# Shaping a nanobody against 8-oxo-dGTP diphosphatase

Our target was 8-oxo-dGTP diphosphatase.

Target sequence: MARWEPVQTERASESEQTERRDPKVVVGAAIIADGRVLACARSAPPEVAGMWEFPGGKVEPGESETAALVRECAEELAVRVEIGDRVGRNVRMAHGRSVLKVYAARLLHGDRPKALEHSALRWLSAAELDTVTWLPADAPIVAALRPLLLAD

Starting nanobody, numbered sequentially rather than by an antibody scheme: QVQLVESGGGLVQAGDSLRLSCAASGLTISSYPMGWFRQAPGREREFVASIKSSDGSTYGTDSVKGRFAISRDNAKNTMYLQMNSLKPEDTAVYYCAAYNVRDFSPIRFYWGQGTQVTVSS

Co-folded model of the target and the binder:
Amino acid sequence: MARWEPVQTERASESEQTERRDPKVVVGAAIIADGRVLACARSAPPEVAGMWEFPGGKVEPGESETAALVRECAEELAVRVEIGDRVGRNVRMAHGRSVLKVYAARLLHGDRPKALEHSALRWLSAAELDTVTWLPADAPIVAALRPLLLAD
Amino acid sequence: QVQLVESGGGLVQAGDSLRLSCAASGLTISSYPMGWFRQAPGREREFVASIKSSDGSTYGTDSVKGRFAISRDNAKNTMYLQMNSLKPEDTAVYYCAAYNVRDFSPIRFYWGQGTQVTVSS
């Protein structure tokens, strides 16, 4: 499930309708192993193809944020994950209609990620974080994550 | 339970020095990566400096490089931030943090309560 929404569409139609107080939650997983984080390249839509993100997606009605991450990692990567603490701040998207929340996560049972929905996967060290172009909403999370990877 | 307790903050003049302490209980600081963060009013918490658990090497953000030094005393289970040549821009609540990124438990971030540093011009 694509987490990114077109900026122009969101700006034109949604700025007049929003400002409720309960933006839709999108979760992302910063999957960490051996001092590296898993980055996933978007395949669609064309505006963001080849840009990189943390895997995840929208939280469904009646679903917890943790349950959504476990589900999304299974669907997108065929892996089981253990969800840890938040990384970085909440990042507003879609002119305030959505908020991104990223959690640290660990692979379980020796699972290896498979690119079921993304065009590429990379394990990035702290020094490699800037070697890919991150989606705008993910960039603040990458900044918060860098010192964690350096301290490892 | 893990506790991190900061101390050593206060009101000082620009150009002064302060040393912050982070006393840890419930974890052994030599086993965890650790760092300092700060939060000024109306701003997001930002990274200041970190120290690796493995070899003790340190990193600091550009705005504090050459002025702040992070260190630890494993025998006292205490981490320090030596802050020299303080500027009004350094005014913030300073937090110490420890990161559980190396064992088989869920990844956890432990935070202290914070200590206020105020630098007057």

Every structure and every effect on binding described here came from computational prediction, and none was measured.

## CDR3 along the target's strands

The first variant combined two substitutions in the binder's CDR3, V101→Y and P106→Y. Given this pair, the model expected weaker binding than for the starting design, our incumbent. V101 had only grazed target R106, while P106 had rested against E82 on a target strand. With both tyrosines present, the binder could no longer be placed reliably. Two large rings may have been too much for this loop, but we could not assign the loss to either one.

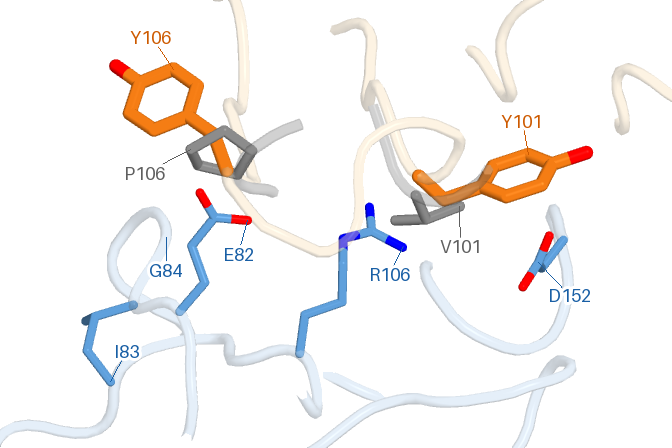
V101→Y and P106→Y laid onto the incumbent's pose near target E82, R106 and D152, with old side chains gray, new ones orange and target residues blue. These views use one predicted model apiece and draw its polar contacts as dashes; a bond that most other predictions lack is treated as absent in the text.

If P106→I was introduced alone, binding was predicted to weaken. The proline's contact with target E82 gave way to an uncertain complex. Isoleucine is nonpolar too, but lacks the ring that restrains proline's backbone, so the shape of the loop may have mattered more here than hydrophobic surface.

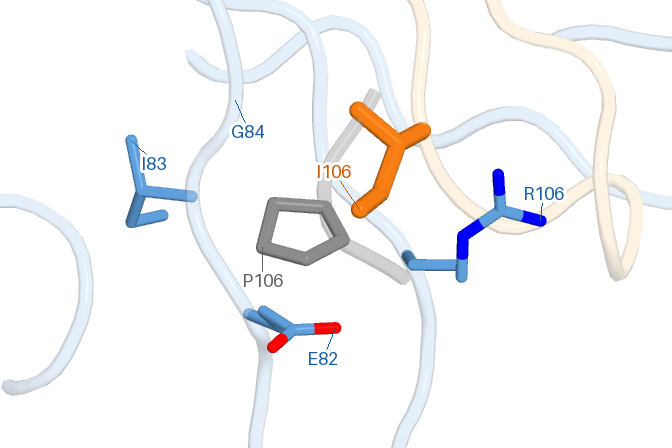
P106→I laid onto the incumbent's pose, beside target E82, I83, G84 and R106.

One residue along, the I107→Y variant's predicted affinity decreased. Consider what I107 had been doing: its side chain nestled against target I32, A104 and R106, while its backbone hydrogen-bonded to the backbone of target D85. Tyrosine yielded no dependable arrangement. Its long, flat side chain and polar hydroxyl plausibly fitted poorly where a compact aliphatic group had sat.

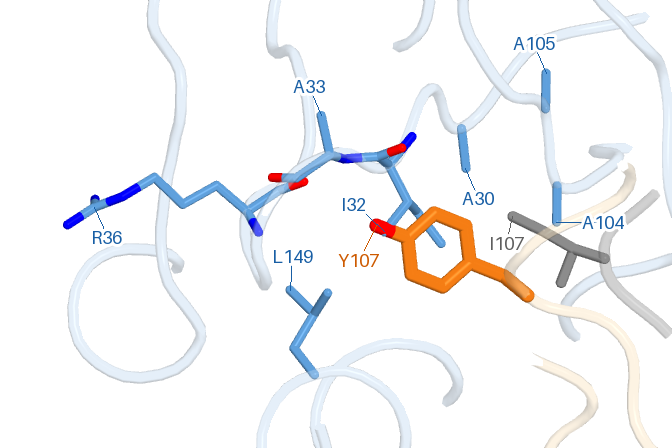
I107→Y laid onto the incumbent's pose, among target residues including I32, A104 and A105.

Now take I107→L on the binder: predicted binding was down against the incumbent. The model could not settle on a complex, so it offered no trustworthy counterpart to isoleucine's contacts with the target strands. Leucine has the same size and similar hydrophobicity, but branches one carbon farther from the backbone. Together with the tyrosine result, that suggested a position sensitive to shape.

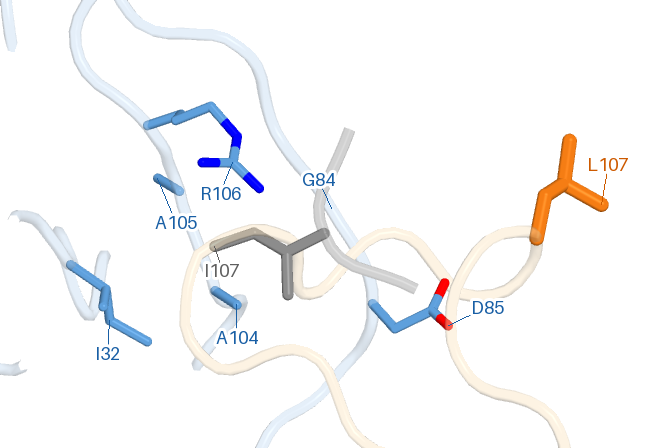
I107→L laid onto the incumbent's pose, with target I32, D85, A104 and R106.

Given S105→V and R108→Y together in CDR3, the model expected diminished binding. The backbone of S105 had hydrogen-bonded to target R106, and binder R108 had lain against target D85 in a salt bridge. The variant's position on the target was uncertain. Valine restricts the backbone and tyrosine removes a positive charge, so either could have been responsible.

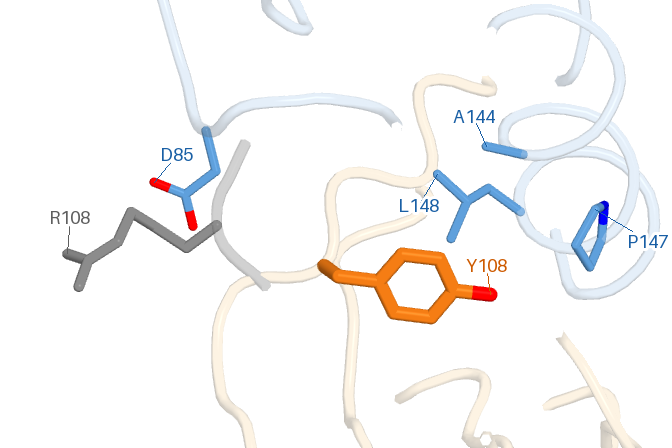
R108→Y from the double variant, laid onto the incumbent's pose, with target D85, A144, P147 and L148.

If P106→L was introduced, binding was again predicted to weaken. Where proline had met target E82, we had no reliable view of leucine. Every replacement tried here had added bulk and removed the backbone ring, which fitted the idea that proline helped hold this turn of CDR3 in shape.

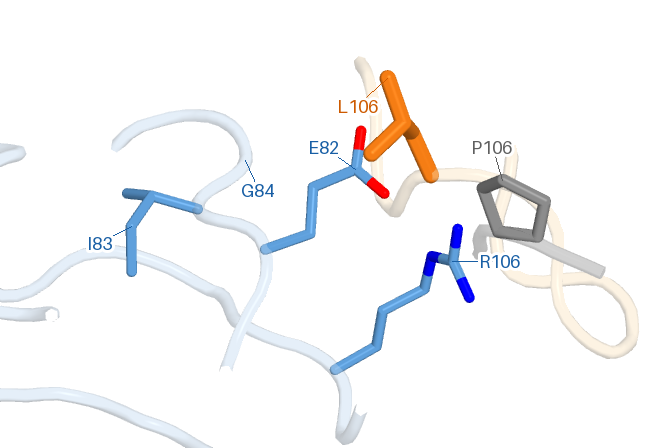
P106→L near target E82, I83, G84 and R106.

The R108→Y variant, this time with S105 untouched, also had lower predicted affinity. Tyrosine could not reproduce arginine's salt bridge to target D85, and no convincing complex emerged. This substitution was therefore enough to do harm by itself, perhaps through the lost charge. The effect of S105→V alone remained unknown.

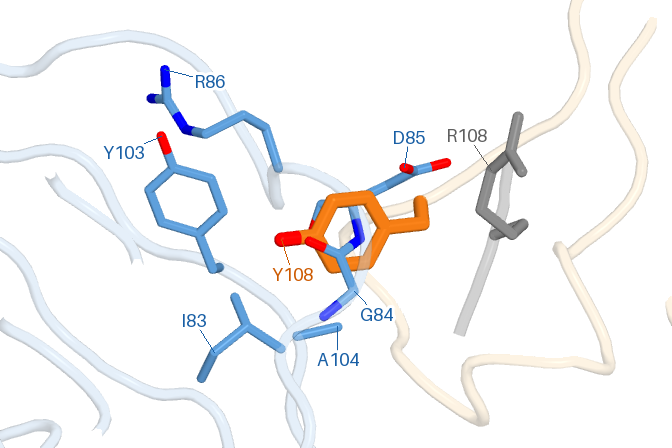
R108→Y laid onto the incumbent's pose, near target G84, D85 and R86.

Next came S105→G on the binder: predicted binding was sharply up against the incumbent. Glycine kept the backbone hydrogen bond that serine had made to target R106, and the gains appeared elsewhere. Binder V101 now leaned on target L148, while binder K52 and R102 reached D152, the last residue of the target chain.

How might removing a side chain help? Glycine can adopt backbone angles that other residues find costly, so it may have let CDR3 settle more comfortably against the target. This variant became the incumbent, and G105 was carried forward.

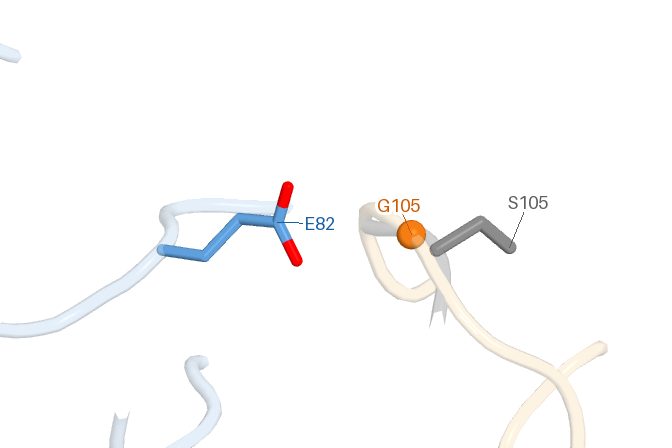
S105→G with target E82.

## CDR3 between the target's strands and terminal helix

Given Y99→S and R108→K, both in CDR3, the model expected greatly improved binding. Y99 had lain across P147, L148 and A151 on the target's terminal helix, whereas serine only brushed L148. Lysine preserved both the close contact and the salt bridge that arginine had made with target D85.

Around them, the contacts rearranged. P33 in the binder's CDR1 picked up target L148 and D152, and S53 in CDR2 formed a backbone-to-backbone hydrogen bond with target A151. In exchange, binder S53 and S54 gave up hydrogen bonds to target D152, and framework E44 lost its snug fit against target R89, though their salt bridge remained. A smaller residue at 99 may have let the helix sit closer to CDR1, but neither substitution was tested alone. Both were carried into the new incumbent.

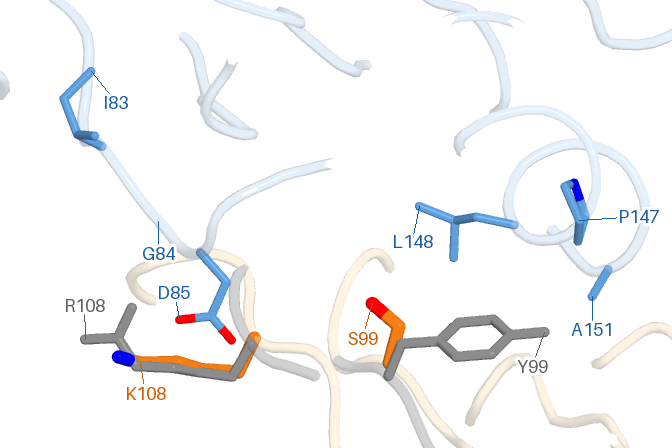
Y99→S and R108→K with target D85, P147, L148 and A151.

If P106→D was introduced into this incumbent, binding was predicted to weaken greatly. Proline had still been resting on target E82, and with aspartate the complex became uncertain. Repulsion between neighbouring acids was one possibility. Yet uncharged replacements had also fared worse, so losing proline's backbone constraint was the explanation that better covered them all.

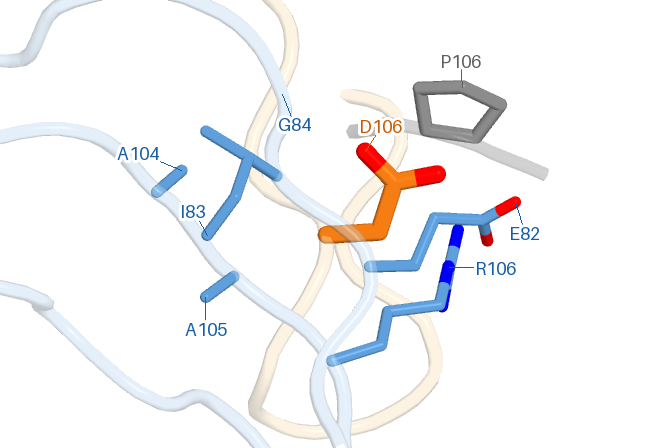
P106→D laid onto the incumbent's pose, near target E82, G84 and R106.

The variant carrying N100→T and G105→T showed a large decrease in predicted affinity. Both of these CDR3 positions had hydrogen-bonded to target R106 through their backbones, and with the threonines the model found no dependable placement. Threonine branches close to the backbone and may have removed the freedom that glycine supplied, although the substitution at 100 could also have caused the loss.

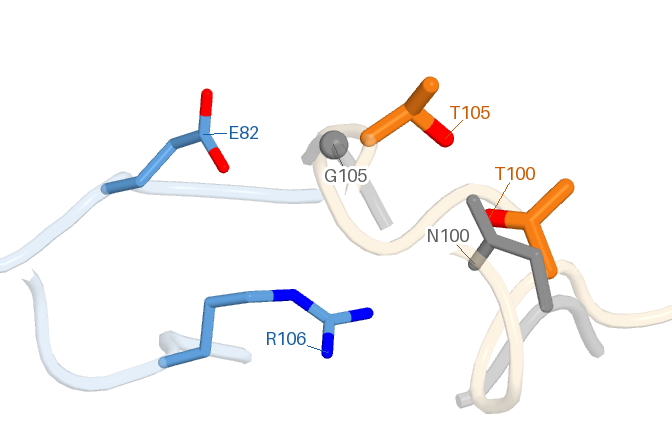
N100→T and G105→T with target E82 and R106.

Then R102→A in the binder's CDR3: predicted binding was far down against the incumbent. Arginine had pressed against target D152, formed a salt bridge with it and hydrogen-bonded to its backbone. Alanine stayed in contact but could supply neither polar interaction. Binder P33 and V101 also lost target L148, and binder S53 lost its backbone bond to target A151. The long, positive side chain therefore seemed to secure the target's tail in a way that supported the neighbouring contacts.

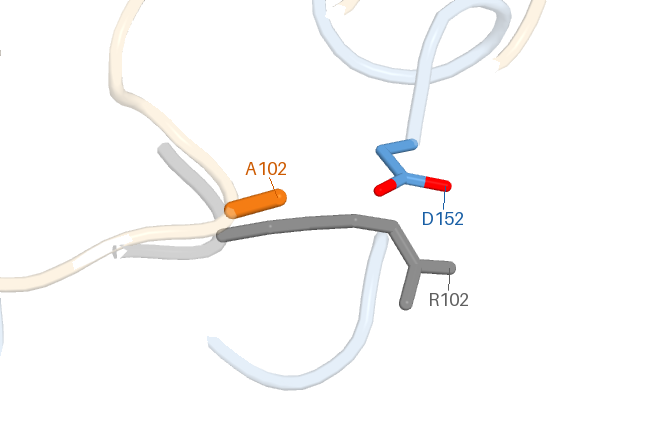
R102→A beside target D152.

Given I107→L, now in the presence of S99, G105 and K108, the model expected greatly diminished binding. Isoleucine had been fitted against target I32, A104, A105 and R106, with its backbone bonded to target D85. Leucine once more left the complex unresolved. The gains elsewhere had apparently not relaxed the preference for isoleucine's shape.

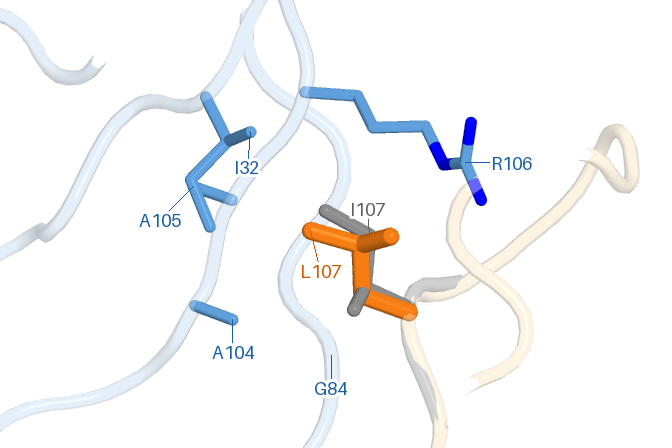
I107→L with target I32, G84, A104, A105 and R106.

## CDR2 and CDR3 around the target's tail

If S53→P was introduced into CDR2, binding was predicted to weaken substantially. Serine's backbone had hydrogen-bonded to that of target A151, whereas proline simply sat against that residue. Binder S54 gained a hydrogen bond to target D152, but binder P33 lost target L148 and D152, and binder V101 lost target I32. Proline has no backbone amide hydrogen to donate and also stiffens a loop, and either property could have disrupted the pairing.

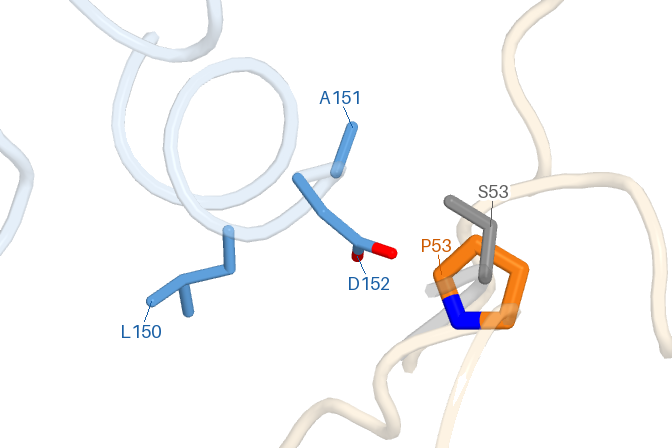
S53→P beside target L150, A151 and D152.

Next door in CDR2, the K52→M variant's predicted affinity fell steeply. Lysine had contacted target A151; methionine met target L150 instead, and the binder shifted on the target. Binder P33 parted from target D152, binder V101 parted from target L148, and the backbone bond between binder S53 and target A151 disappeared. An uncharged, greasy side chain may have favored the leucine at the expense of the wider arrangement.

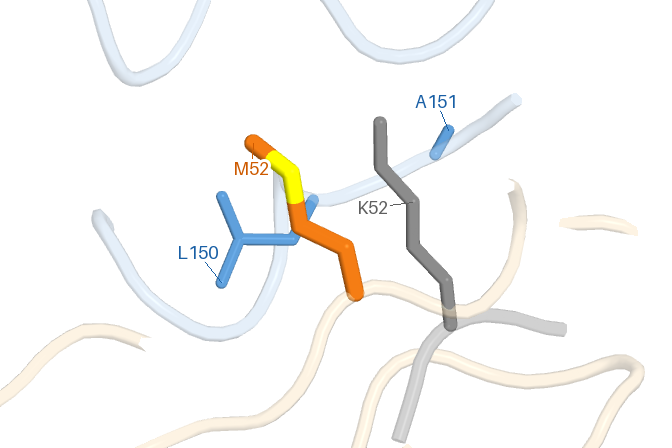
K52→M with target L150 and A151.

Still in CDR2, S54→L on the binder: predicted binding was roughly flat against the incumbent. Serine and leucine each only skimmed target D152. This position seemed to lie at the rim of the interface, where extra hydrophobic bulk had little to grip or disturb. The incumbent kept its serine.

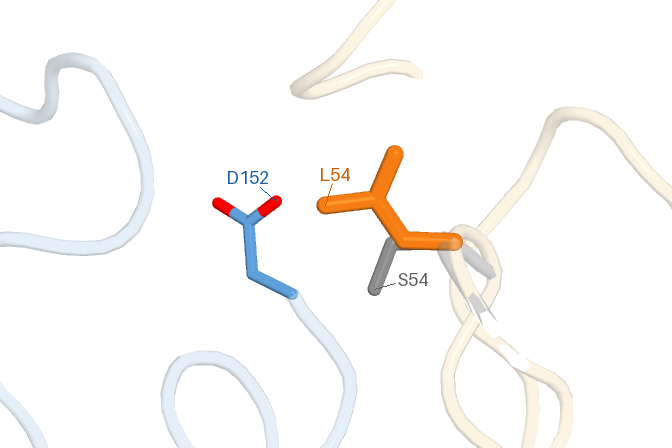
S54→L near target D152, with the incumbent laid onto the variant's pose.

Given V101→G, back in CDR3, the model expected much weaker binding. Valine had touched target I32, L148 and D152 while its backbone hydrogen-bonded to target R106, linking the strands to the helix and tail. With glycine, the binder could not be positioned with confidence. The flexibility that may have helped at 105 probably came here at the price of a useful hydrophobic side chain.

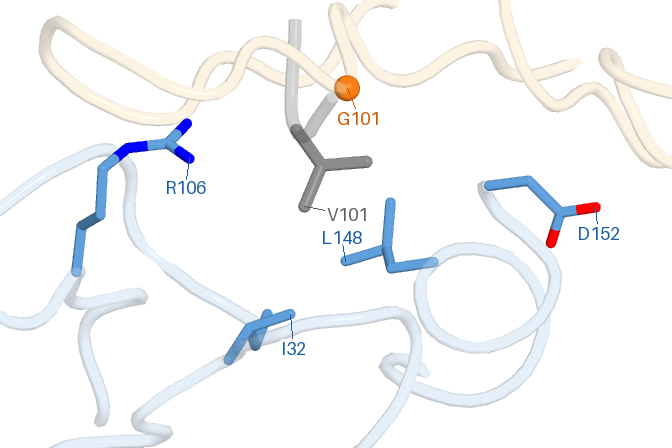
V101→G with target I32, R106, L148 and D152.

## The interface as a whole

The best design overall carried Y99→S, S105→G and R108→K. It was predicted to bind far better than the starting nanobody, and its interface was modelled with confidence.

Final sequence: QVQLVESGGGLVQAGDSLRLSCAASGLTISSYPMGWFRQAPGREREFVASIKSSDGSTYGTDSVKGRFAISRDNAKNTMYLQMNSLKPEDTAVYYCAASNVRDFGPIKFYWGQGTQVTVSS

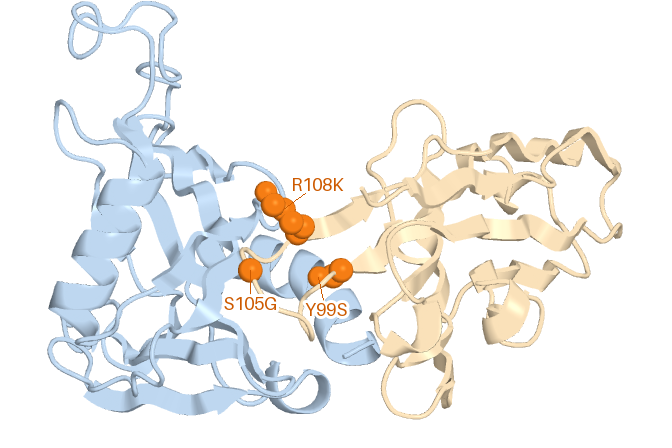
The whole final complex, with the target pale blue, the binder pale orange and the side chains that differ from the start as orange spheres.

So what did this target want from a binder? Along its strands, the predictions favored a precisely shaped CDR3: glycine at 105, proline at 106, isoleucine at 107 and a positive side chain at 108 to pair with target D85. The binder's backbone mattered too, hydrogen-bonding to target R106 from positions 100, 101, 103 and 105, and to target D85 from 107 and 109.

At the target's helix and tail, the predictions favored a compact hydrophobic valine at binder position 101, arginine at 102 to hold target D152, lysine at 52, and a residue at 53 whose backbone could pair with target A151. A small serine at 99 was favored in company with K108. Binder P33, F37, F47, Y59 and F109 supplied rings against the helix, and binder E44 paired with target R89, although none of these was varied. Binder position 54 accepted either serine or leucine.

The predictions argued against replacing the binder's P106, reshaping I107 even to leucine, removing the positive charge at 52, 102 or 108, putting proline at 53, or stripping the side chain from 101. They favored a binder that held the target's strands and tail together, through well-placed backbone bonds, closely fitting hydrophobic groups and positive charges facing the target's aspartates.